The target is an ArsR family transcriptional regulator from Bacillota.

Target sequence: MGKISNSIYKARAKIAKALAHWLRIEIVDLLAEEGEKCVCELTEALDASQSVISKHLSTLKEAGIIDSRKEGLNVYYFLETPCIVEFFSCLDDVIMKEFKRKRKKINNIFRPKKN

Starting binder sequence: SLNAEIDRLERDADVYKENVDHYRKIVRRLRGEVKAHAAAGDRGGEAIARAEFDANHAELVYYRRQRRATLAVLLTLL

In silico complex, binder last:
């Protein structure tokens, strides 16, 4: 495998890194569910300061996950690729599988089989 | 009991996942129909497909929210 084939994995990693923060995931979910938002609307919906949200929006935009447009004095953010929430559904599947597996281990500890 | 509550929440989460999967497929199809009508210049068909998309997208959003809330509660119980 040459260095050219690694470029796709590095590009994928850049996008995944941009999503590797709980608040950035929440921002993306909100934009997917409710449509475009300005920073003040995001601040009202999320438990974070405007400066924190602005930094996370910049990170998401640099990765190409969201974009912005100006309308009058406001800047509105929107998802470039709304299908990204299907990845979050896969994450939820993993979360649920791990929860069920952990619960099964706990039950075996408290009620071990007699063998 | 805690185990009974966890059982109920796991069942709820499974039902919400089934609905998320169901409405995701519908929304994807309707998005394609909106695009097809728009490309054909069929303004009447586009308006109908867009209304169906909006209604089903609202269902998808609802079940995603319910699943997410249910998972959040489950995570606090273990």
């Amino acid at each position: 495998m040459g260095k050219i084939s690694n470029s796709i994995y590095k590009a994928r990693a850049k996008i995944a890194k941009a999503l590797a923060h709980w608040l950035r995931i929440e921002i993306v979910d909100l934009l997917a569910e409710e449509g475009e938002k300005c920073v003040c609307e995001l601040t009202e919906a999320l438990d974070a300061s405007q400066s924190v949200i602005s930094k996370h929006l910049s990170t998401l935009k640099e990765a190409g996950i969201i974009d912005s447009r100006k309308e009058g004095l406001n800047v509105y953010y929107f998802l470039e690729t709304p299908c990204i929430v299907e990845f979050f559904s896969c994450l939820d599947d993993v979360i649920m599988k791990e929860f069920k597996r952990k619960r099964k281990k706990i039950n075996n500890i408290f009620r071990p089989k007699k063998n | 009991s805690l185990n009974a509550e966890i059982d109920r929440l796991e069942r709820d989460a499974d039902v919400y996942k089934e609905n998320v999967d169901h409405y995701r497929k519908i929304v994807r199809r309707l998005r394609g129909e909106v695009k097809a009508h728009a490309a054909a210049g069929d303004r009447g068909g586009e308006a109908i497909a867009r209304a169906e998309f909006d209604a089903n997208h609202a269902e998808l959003v609802y079940y995603r929210r319910q699943r997410r809330a249910t998972l959040a509660v489950l995570l606090t119980l273990l």

All structures and binding effects described here are computational predictions, not laboratory measurements.

## Variant 1: R65Y/L71N

Both mutations fall on the binder's second helix, where Arg65 forms salt bridges with target Glu33 and Glu34, and Leu71 rests against target Asp92 and Met96. Following R65Y/L71N, the complex shows greatly impaired predicted binding, so the starting design remains the incumbent, the best so far. The variant cannot be placed reliably on the target, leaving its contacts unknown. Removing a positive charge and a hydrophobic contact together is probably too costly.

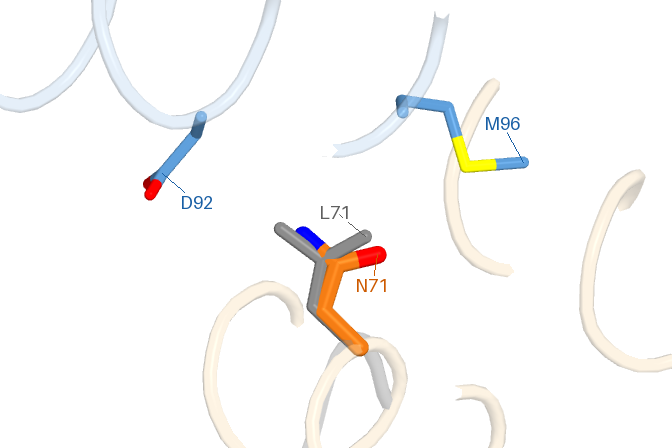
L71N overlaid on the starting pose, with the old side chain gray, the new one orange, and target Asp92 and Met96 blue. Dashes in these pictures mark polar contacts in a single prediction; the text counts only contacts that most of the models share.

## Variant 2: A13E

Ala13, on the binder's first helix, only grazes target Met96. For A13E, we'd expect binding to be stronger than the incumbent's, and the mutation is carried forward. Glu13 now lies against Met96. No salt bridge appears, so the benefit may come from reach: glutamate's methylene groups can cover a nonpolar neighbor that alanine hardly meets.

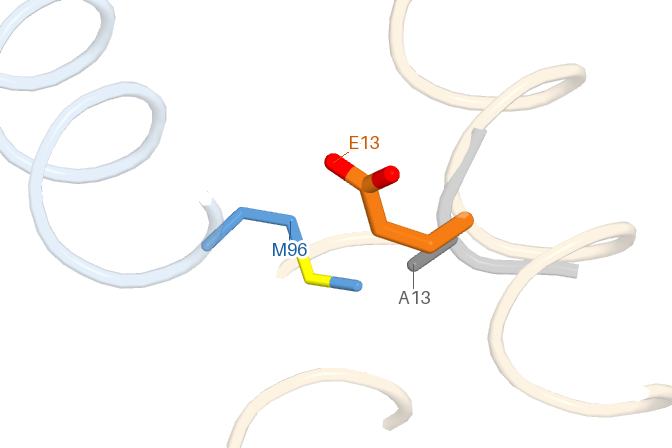
The A13E mutation beside target Met96.

## Variant 3: R68M

Binder Arg68, on the second helix, forms salt bridges with target Asp29 and Glu33. The R68M variant is predicted to associate less readily than the incumbent and is dropped. Met68 merely brushes target Asp29 and Asp92. Methionine is long but neutral, which suggests that length alone does not satisfy this acidic patch.

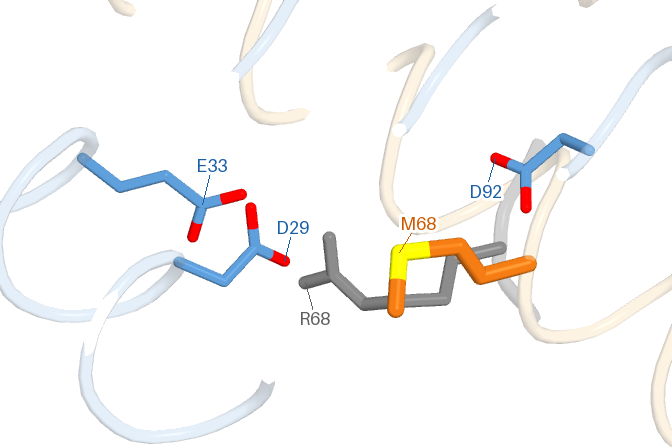
R68M with target Asp29, Glu33 and Asp92.

## Variant 4: K25P/L75Q

Binder Lys25, on the first helix, has no lasting target contact, while Leu75, on the second, leans on target Ile95. K25P/L75Q strengthens predicted binding, and both mutations join A13E in the incumbent. Pro25 also lacks a steady partner, Gln75 only skims target Ile95 and Phe99, and binder Arg64 leaves target Val85. These contacts do not explain the gain, and proline ordinarily destabilizes a helix.

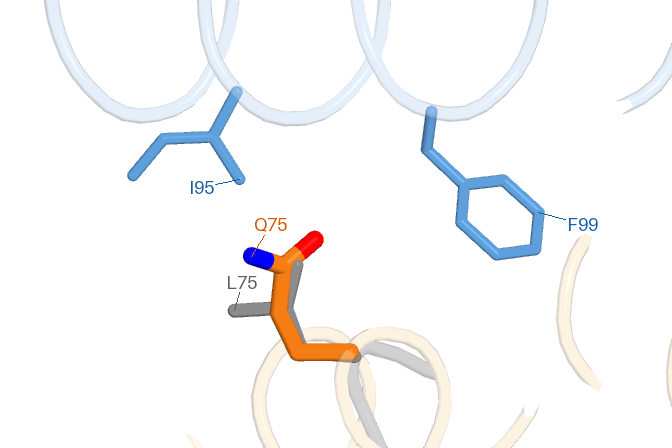
L75Q near target Ile95 and Phe99.

## Variant 5: K17H/V61E

In the incumbent, first-helix Lys17 just reaches target Asp93, and second-helix Val61 sits against target Glu33. Incorporating K17H/V61E is predicted to reduce affinity sharply, so neither is kept. His17 hydrogen-bonds to Asp93, but Glu61 puts a negative charge beside Glu33. Binder Arg64 and Arg65 lose their salt bridges to target Glu33 and Glu34, respectively. Repulsion is a plausible cause, although the histidine may contribute.

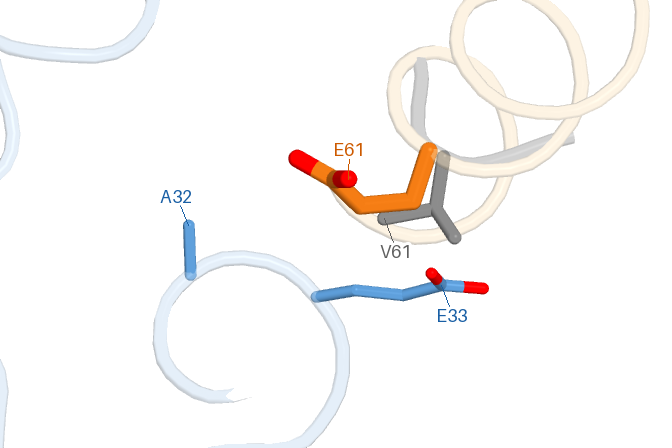
V61E next to target Ala32 and Glu33.

## Variant 6: V61N/L74N

On the binder's second helix, Val61 contacts target Glu33, and Leu74 nestles against target Met96 and Phe99. The predicted affinity with V61N/L74N trails far behind that of the incumbent, which stays. Asn61 adds a hydrogen bond to the Glu33 backbone, while Asn74 keeps Phe99 but loses Met96. Binder Asn3 also loses its hydrogen bonds to target Arg103. A small polar amide probably suits the hydrophobic surface facing position 74 poorly, though neither mutation is tested alone.

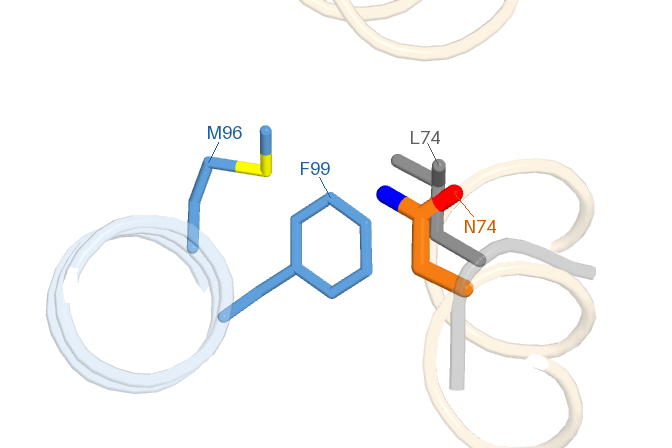
L74N with target Met96 and Phe99.

## Variant 7: R64Y/L71M

Along the same helix, binder Arg64 pairs with target Asp29 and Glu33, and binder Leu71 touches target Asp92 and Met96. Following R64Y/L71M, the modelled complex shows impaired binding, and the pair is dropped. Tyr64 hydrogen-bonds to Asp29 and contacts target Glu33 and Val85, while Met71 adds target Ile95 to its neighbors. The extra packing may not repay the lost salt bridges.

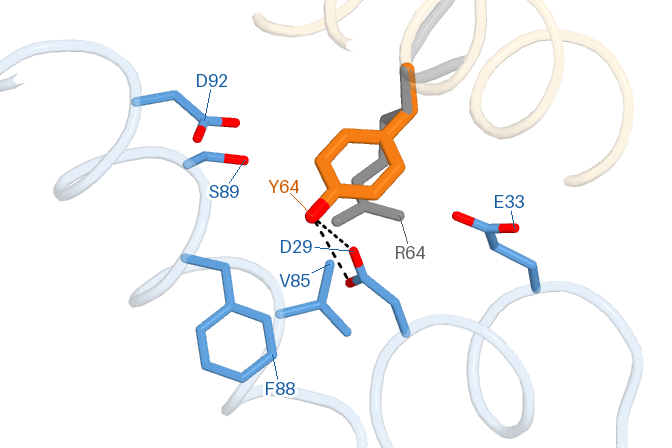
R64Y among target Asp29, Glu33, Val85, Phe88, Ser89 and Asp92.

## Variant 8: R68K/L74W

Binder Arg68 bridges to target Asp29 and Glu33, and binder Leu74 covers target Met96 and Phe99. For R68K/L74W, we'd expect much weaker binding than the incumbent's, so it is set aside. Both new residues keep the old partners, leaving the loss without an obvious local cause. Elsewhere, binder Ile6 loses Phe99 and binder Asn3 loses its hydrogen bonds to target Arg103. The bulky tryptophan may disturb the neighboring helix, or lysine may imitate arginine imperfectly.

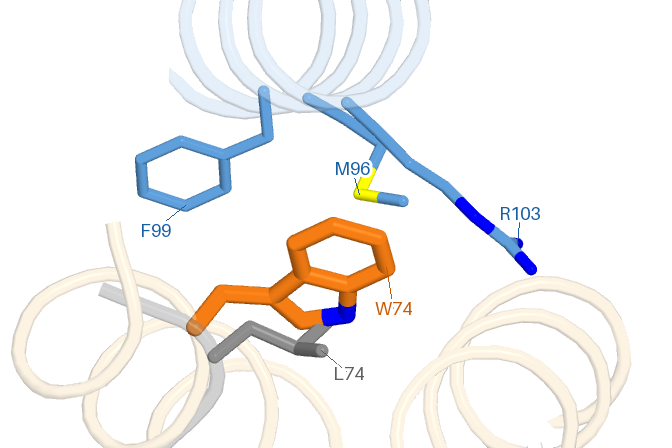
L74W beside target Met96, Phe99 and Arg103.

## Variant 9: R28D/R68Q

Binder Arg28, on the first helix, forms a salt bridge with target Glu86, as binder Arg68 does with target Asp29 and Glu33. The R28D/R68Q variant is computed to associate less readily than the incumbent and is not kept. Asp28 brings a like charge close to Glu86, and Gln68 offers only a hydrogen bond to Asp29. Both changes probably erode the charge match with the target.

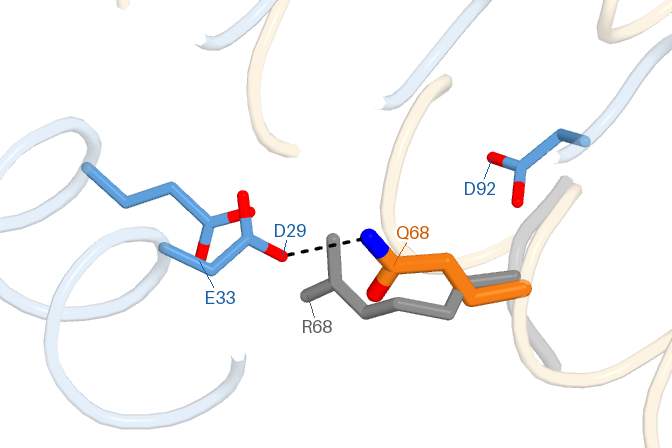
R68Q with target Asp29, Glu33 and Asp92.

## Variant 10: I6V/R24M

On the binder's first helix, Ile6 rests on target Phe99 and Arg103, and Arg24 lies against target Glu86 without forming a salt bridge. I6V/R24M strengthens modelled binding, and both mutations enter the incumbent. Val6 and Met24 keep the same partners, and binder Arg64 regains contact with target Val85. Methionine may suffice where arginine only supplies packing, but the contacts do not reveal which mutation helps.

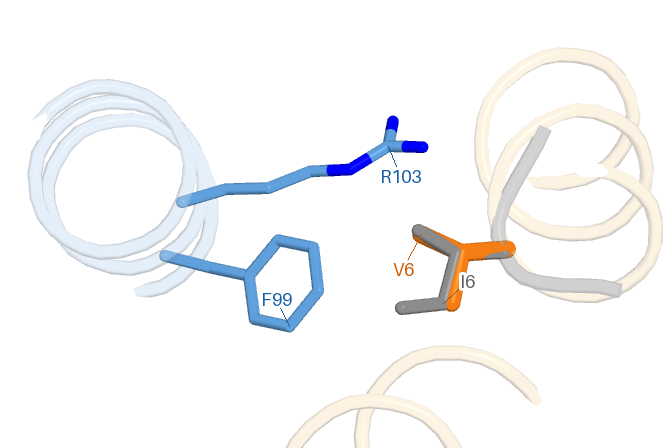
I6V against target Phe99 and Arg103.

## Variant 11: D7A/R31G

Toward opposite ends of the binder's first helix, Asp7 forms a salt bridge with target Arg103 and Arg31 touches target Pro82. Incorporating D7A/R31G is expected to reduce affinity, so the incumbent stands. Neither Ala7 nor Gly31 holds a target contact, and binder Asn3 loses a hydrogen bond to Arg103. The missing interactions could explain the loss, and glycine may also loosen the helix.

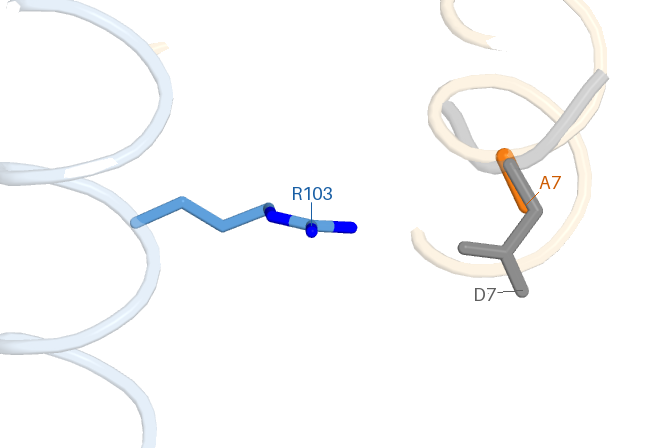
D7A near target Arg103.

## Variant 12: K17A/M24R

Binder Lys17 lightly touches target Asp93, and binder Met24, here returned to arginine, contacts target Glu86. The computed affinity with K17A/M24R falls far short of the incumbent's, and the pair is dropped. Ala17 has no steady partner, Arg24 still meets Glu86, and binder Arg64 slips off target Val85. These modest changes do not readily explain so large a loss, which could stem from either mutation.

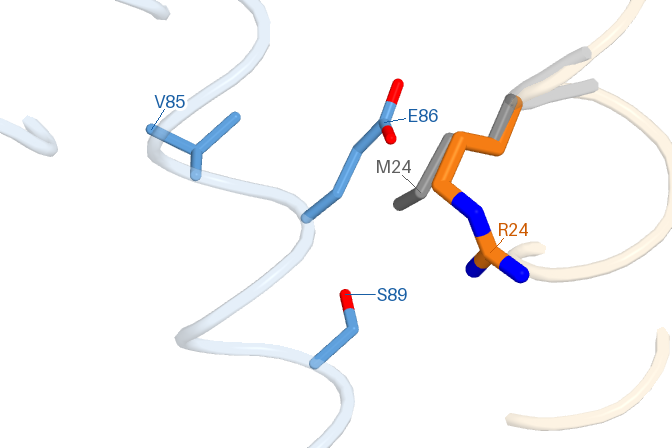
M24R with target Val85, Glu86 and Ser89.

## Variant 13: R67K

Binder Arg67, on the second helix, lies along target Asp92 and forms a salt bridge with target Asp93. Following R67K, the complex shows impaired predicted binding, so arginine stays. Lys67 pairs with Asp92 instead of Asp93. Since the charge is unchanged, arginine's longer reach and broad guanidinium group are probably what matter.

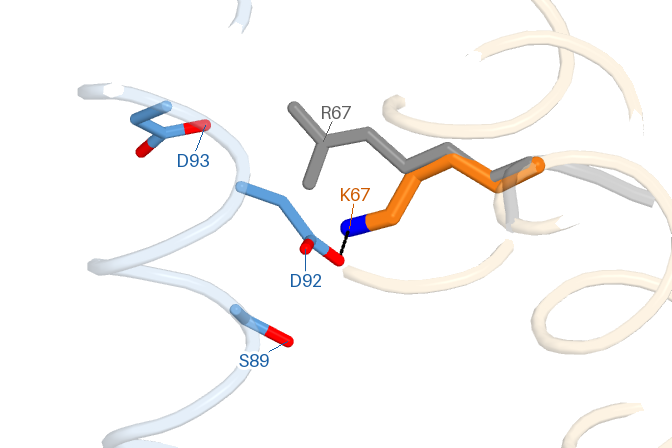
R67K beside target Ser89, Asp92 and Asp93.

## Variant 14: E10F

Binder Glu10, on the first helix, lies across target Met96, Phe99 and Lys100 and forms a salt bridge with target Arg103. For E10F, we'd expect binding roughly on par with the incumbent's, and Glu10 is retained. Phe10 contacts the same residues without the salt bridge, while binder Val6 loses Phe99. Aromatic packing may about offset what is given up.

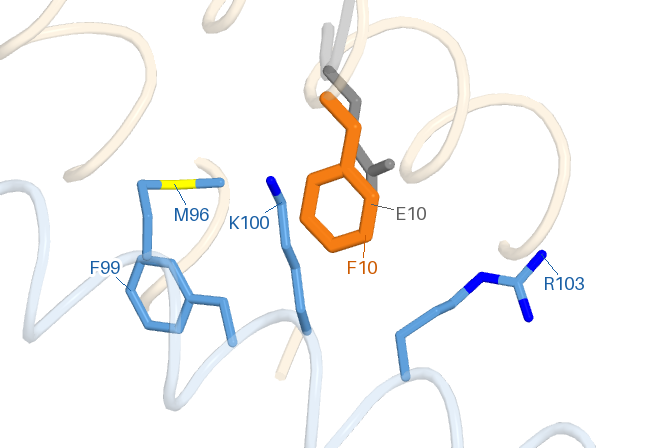
E10F among target Met96, Phe99, Lys100 and Arg103.

## Variant 15: N3Q/V6M

Near the binder's amino terminus, Asn3 hydrogen-bonds to target Arg103, and Val6 touches target Phe99 and Arg103. The N3Q/V6M variant is predicted to associate about as readily as the incumbent, which is kept. Gln3 and Met6 reproduce the old contacts, suggesting that this end of the helix tolerates longer side chains of similar chemistry.

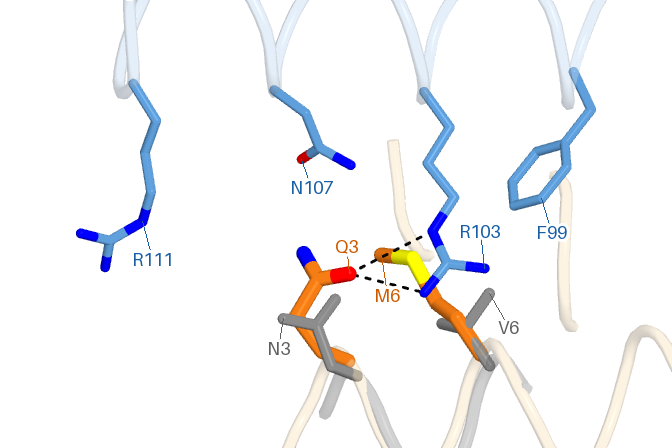
N3Q/V6M with target Phe99, Arg103, Asn107 and Arg111.

## Variant 16: R28H/R67M

Binder Arg28 pairs with target Glu86, while binder Arg67 pairs with target Asp93 and touches target Asp92. R28H/R67M greatly weakens predicted binding and is discarded. His28 scarcely reaches Glu86, and Met67 keeps only the Asp92 contact. Losing both salt bridges is the likely cause, despite a new one between binder Asp14 and target Lys100.

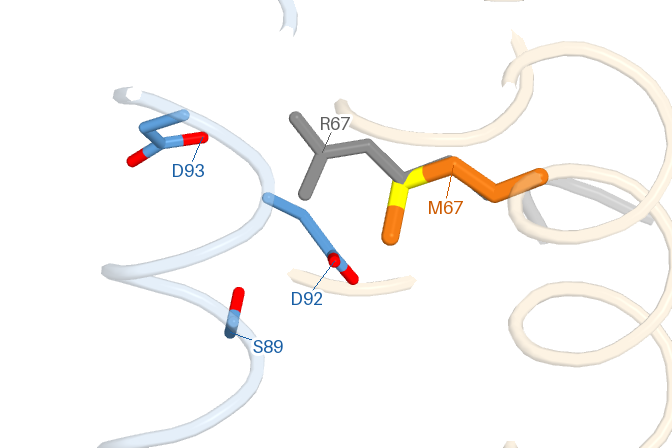
R67M near target Ser89, Asp92 and Asp93.

## Variant 17: K17G/L78Q

Binder Lys17 makes glancing contact with target Asp93, and Leu78, at the binder's tail, sits against target Phe99, Lys102 and Ile106. The affinity expected with K17G/L78Q trails the incumbent's, so neither is adopted. Gly17 has no lasting contact, and Gln78 retains only Phe99. Reduced hydrophobic packing, a more flexible first helix, or both may be responsible.

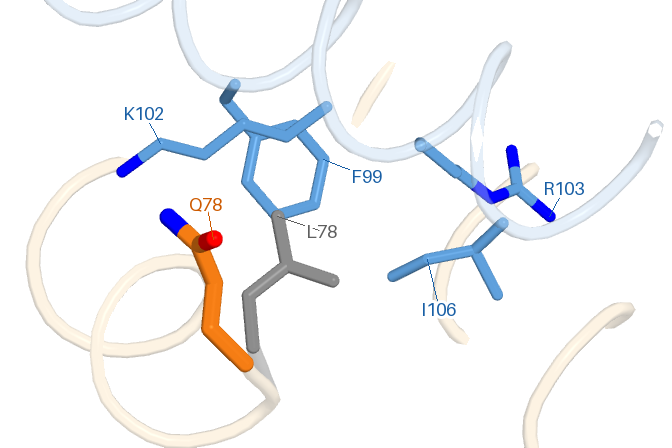
L78Q with target Phe99, Lys102, Arg103 and Ile106.

## The resulting design

The best design overall is variant 10, which carries I6V/A13E/R24M/K25P/L75Q. It is predicted to bind far better than the start, and its interface is modelled with confidence.

Final binder sequence: SLNAEVDRLERDEDVYKENVDHYMPIVRRLRGEVKAHAAAGDRGGEAIARAEFDANHAELVYYRRQRRATLAVLQTLL

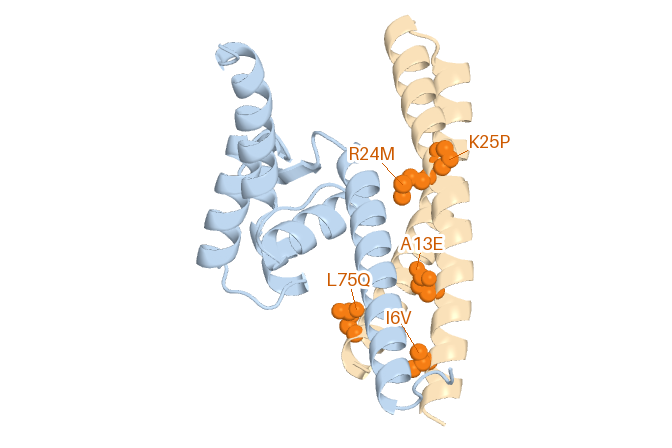
The final complex, with the target pale blue, the binder pale orange, and side chains that differ from the start as orange spheres.

## What this target wants

The predictions favor positive charge facing the target's acidic residues. Binder arginines 64, 65 and 68 engage the target's Asp29, Glu33 and Glu34 patch, while binder Arg28 and Arg67 pair with target Glu86 and Asp93. Single mutations support arginine most directly at 68 and at 67, where even lysine falls short.

Around target Met96, Phe99 and Ile106, the predictions favor leucines at binder positions 71, 74 and 78, though this evidence comes from paired mutations. Glutamate is preferred over alanine at binder position 13, and binder Asn3, Asp7 and Glu10 provide polar partners for target Arg103. Binder positions 3, 6 and 10 allow some variation. The binder's Val6, Met24, Pro25 and Gln75 arrive in favorable pairs, so none earns individual credit.

The predictions argue against removing the salt-bridging arginines, placing acids beside target Glu33 or Glu86, and swapping those leucines for polar or much bulkier residues. Binder Lys17 also deserves caution: despite its light contact, every pair that replaces it lowers predicted affinity.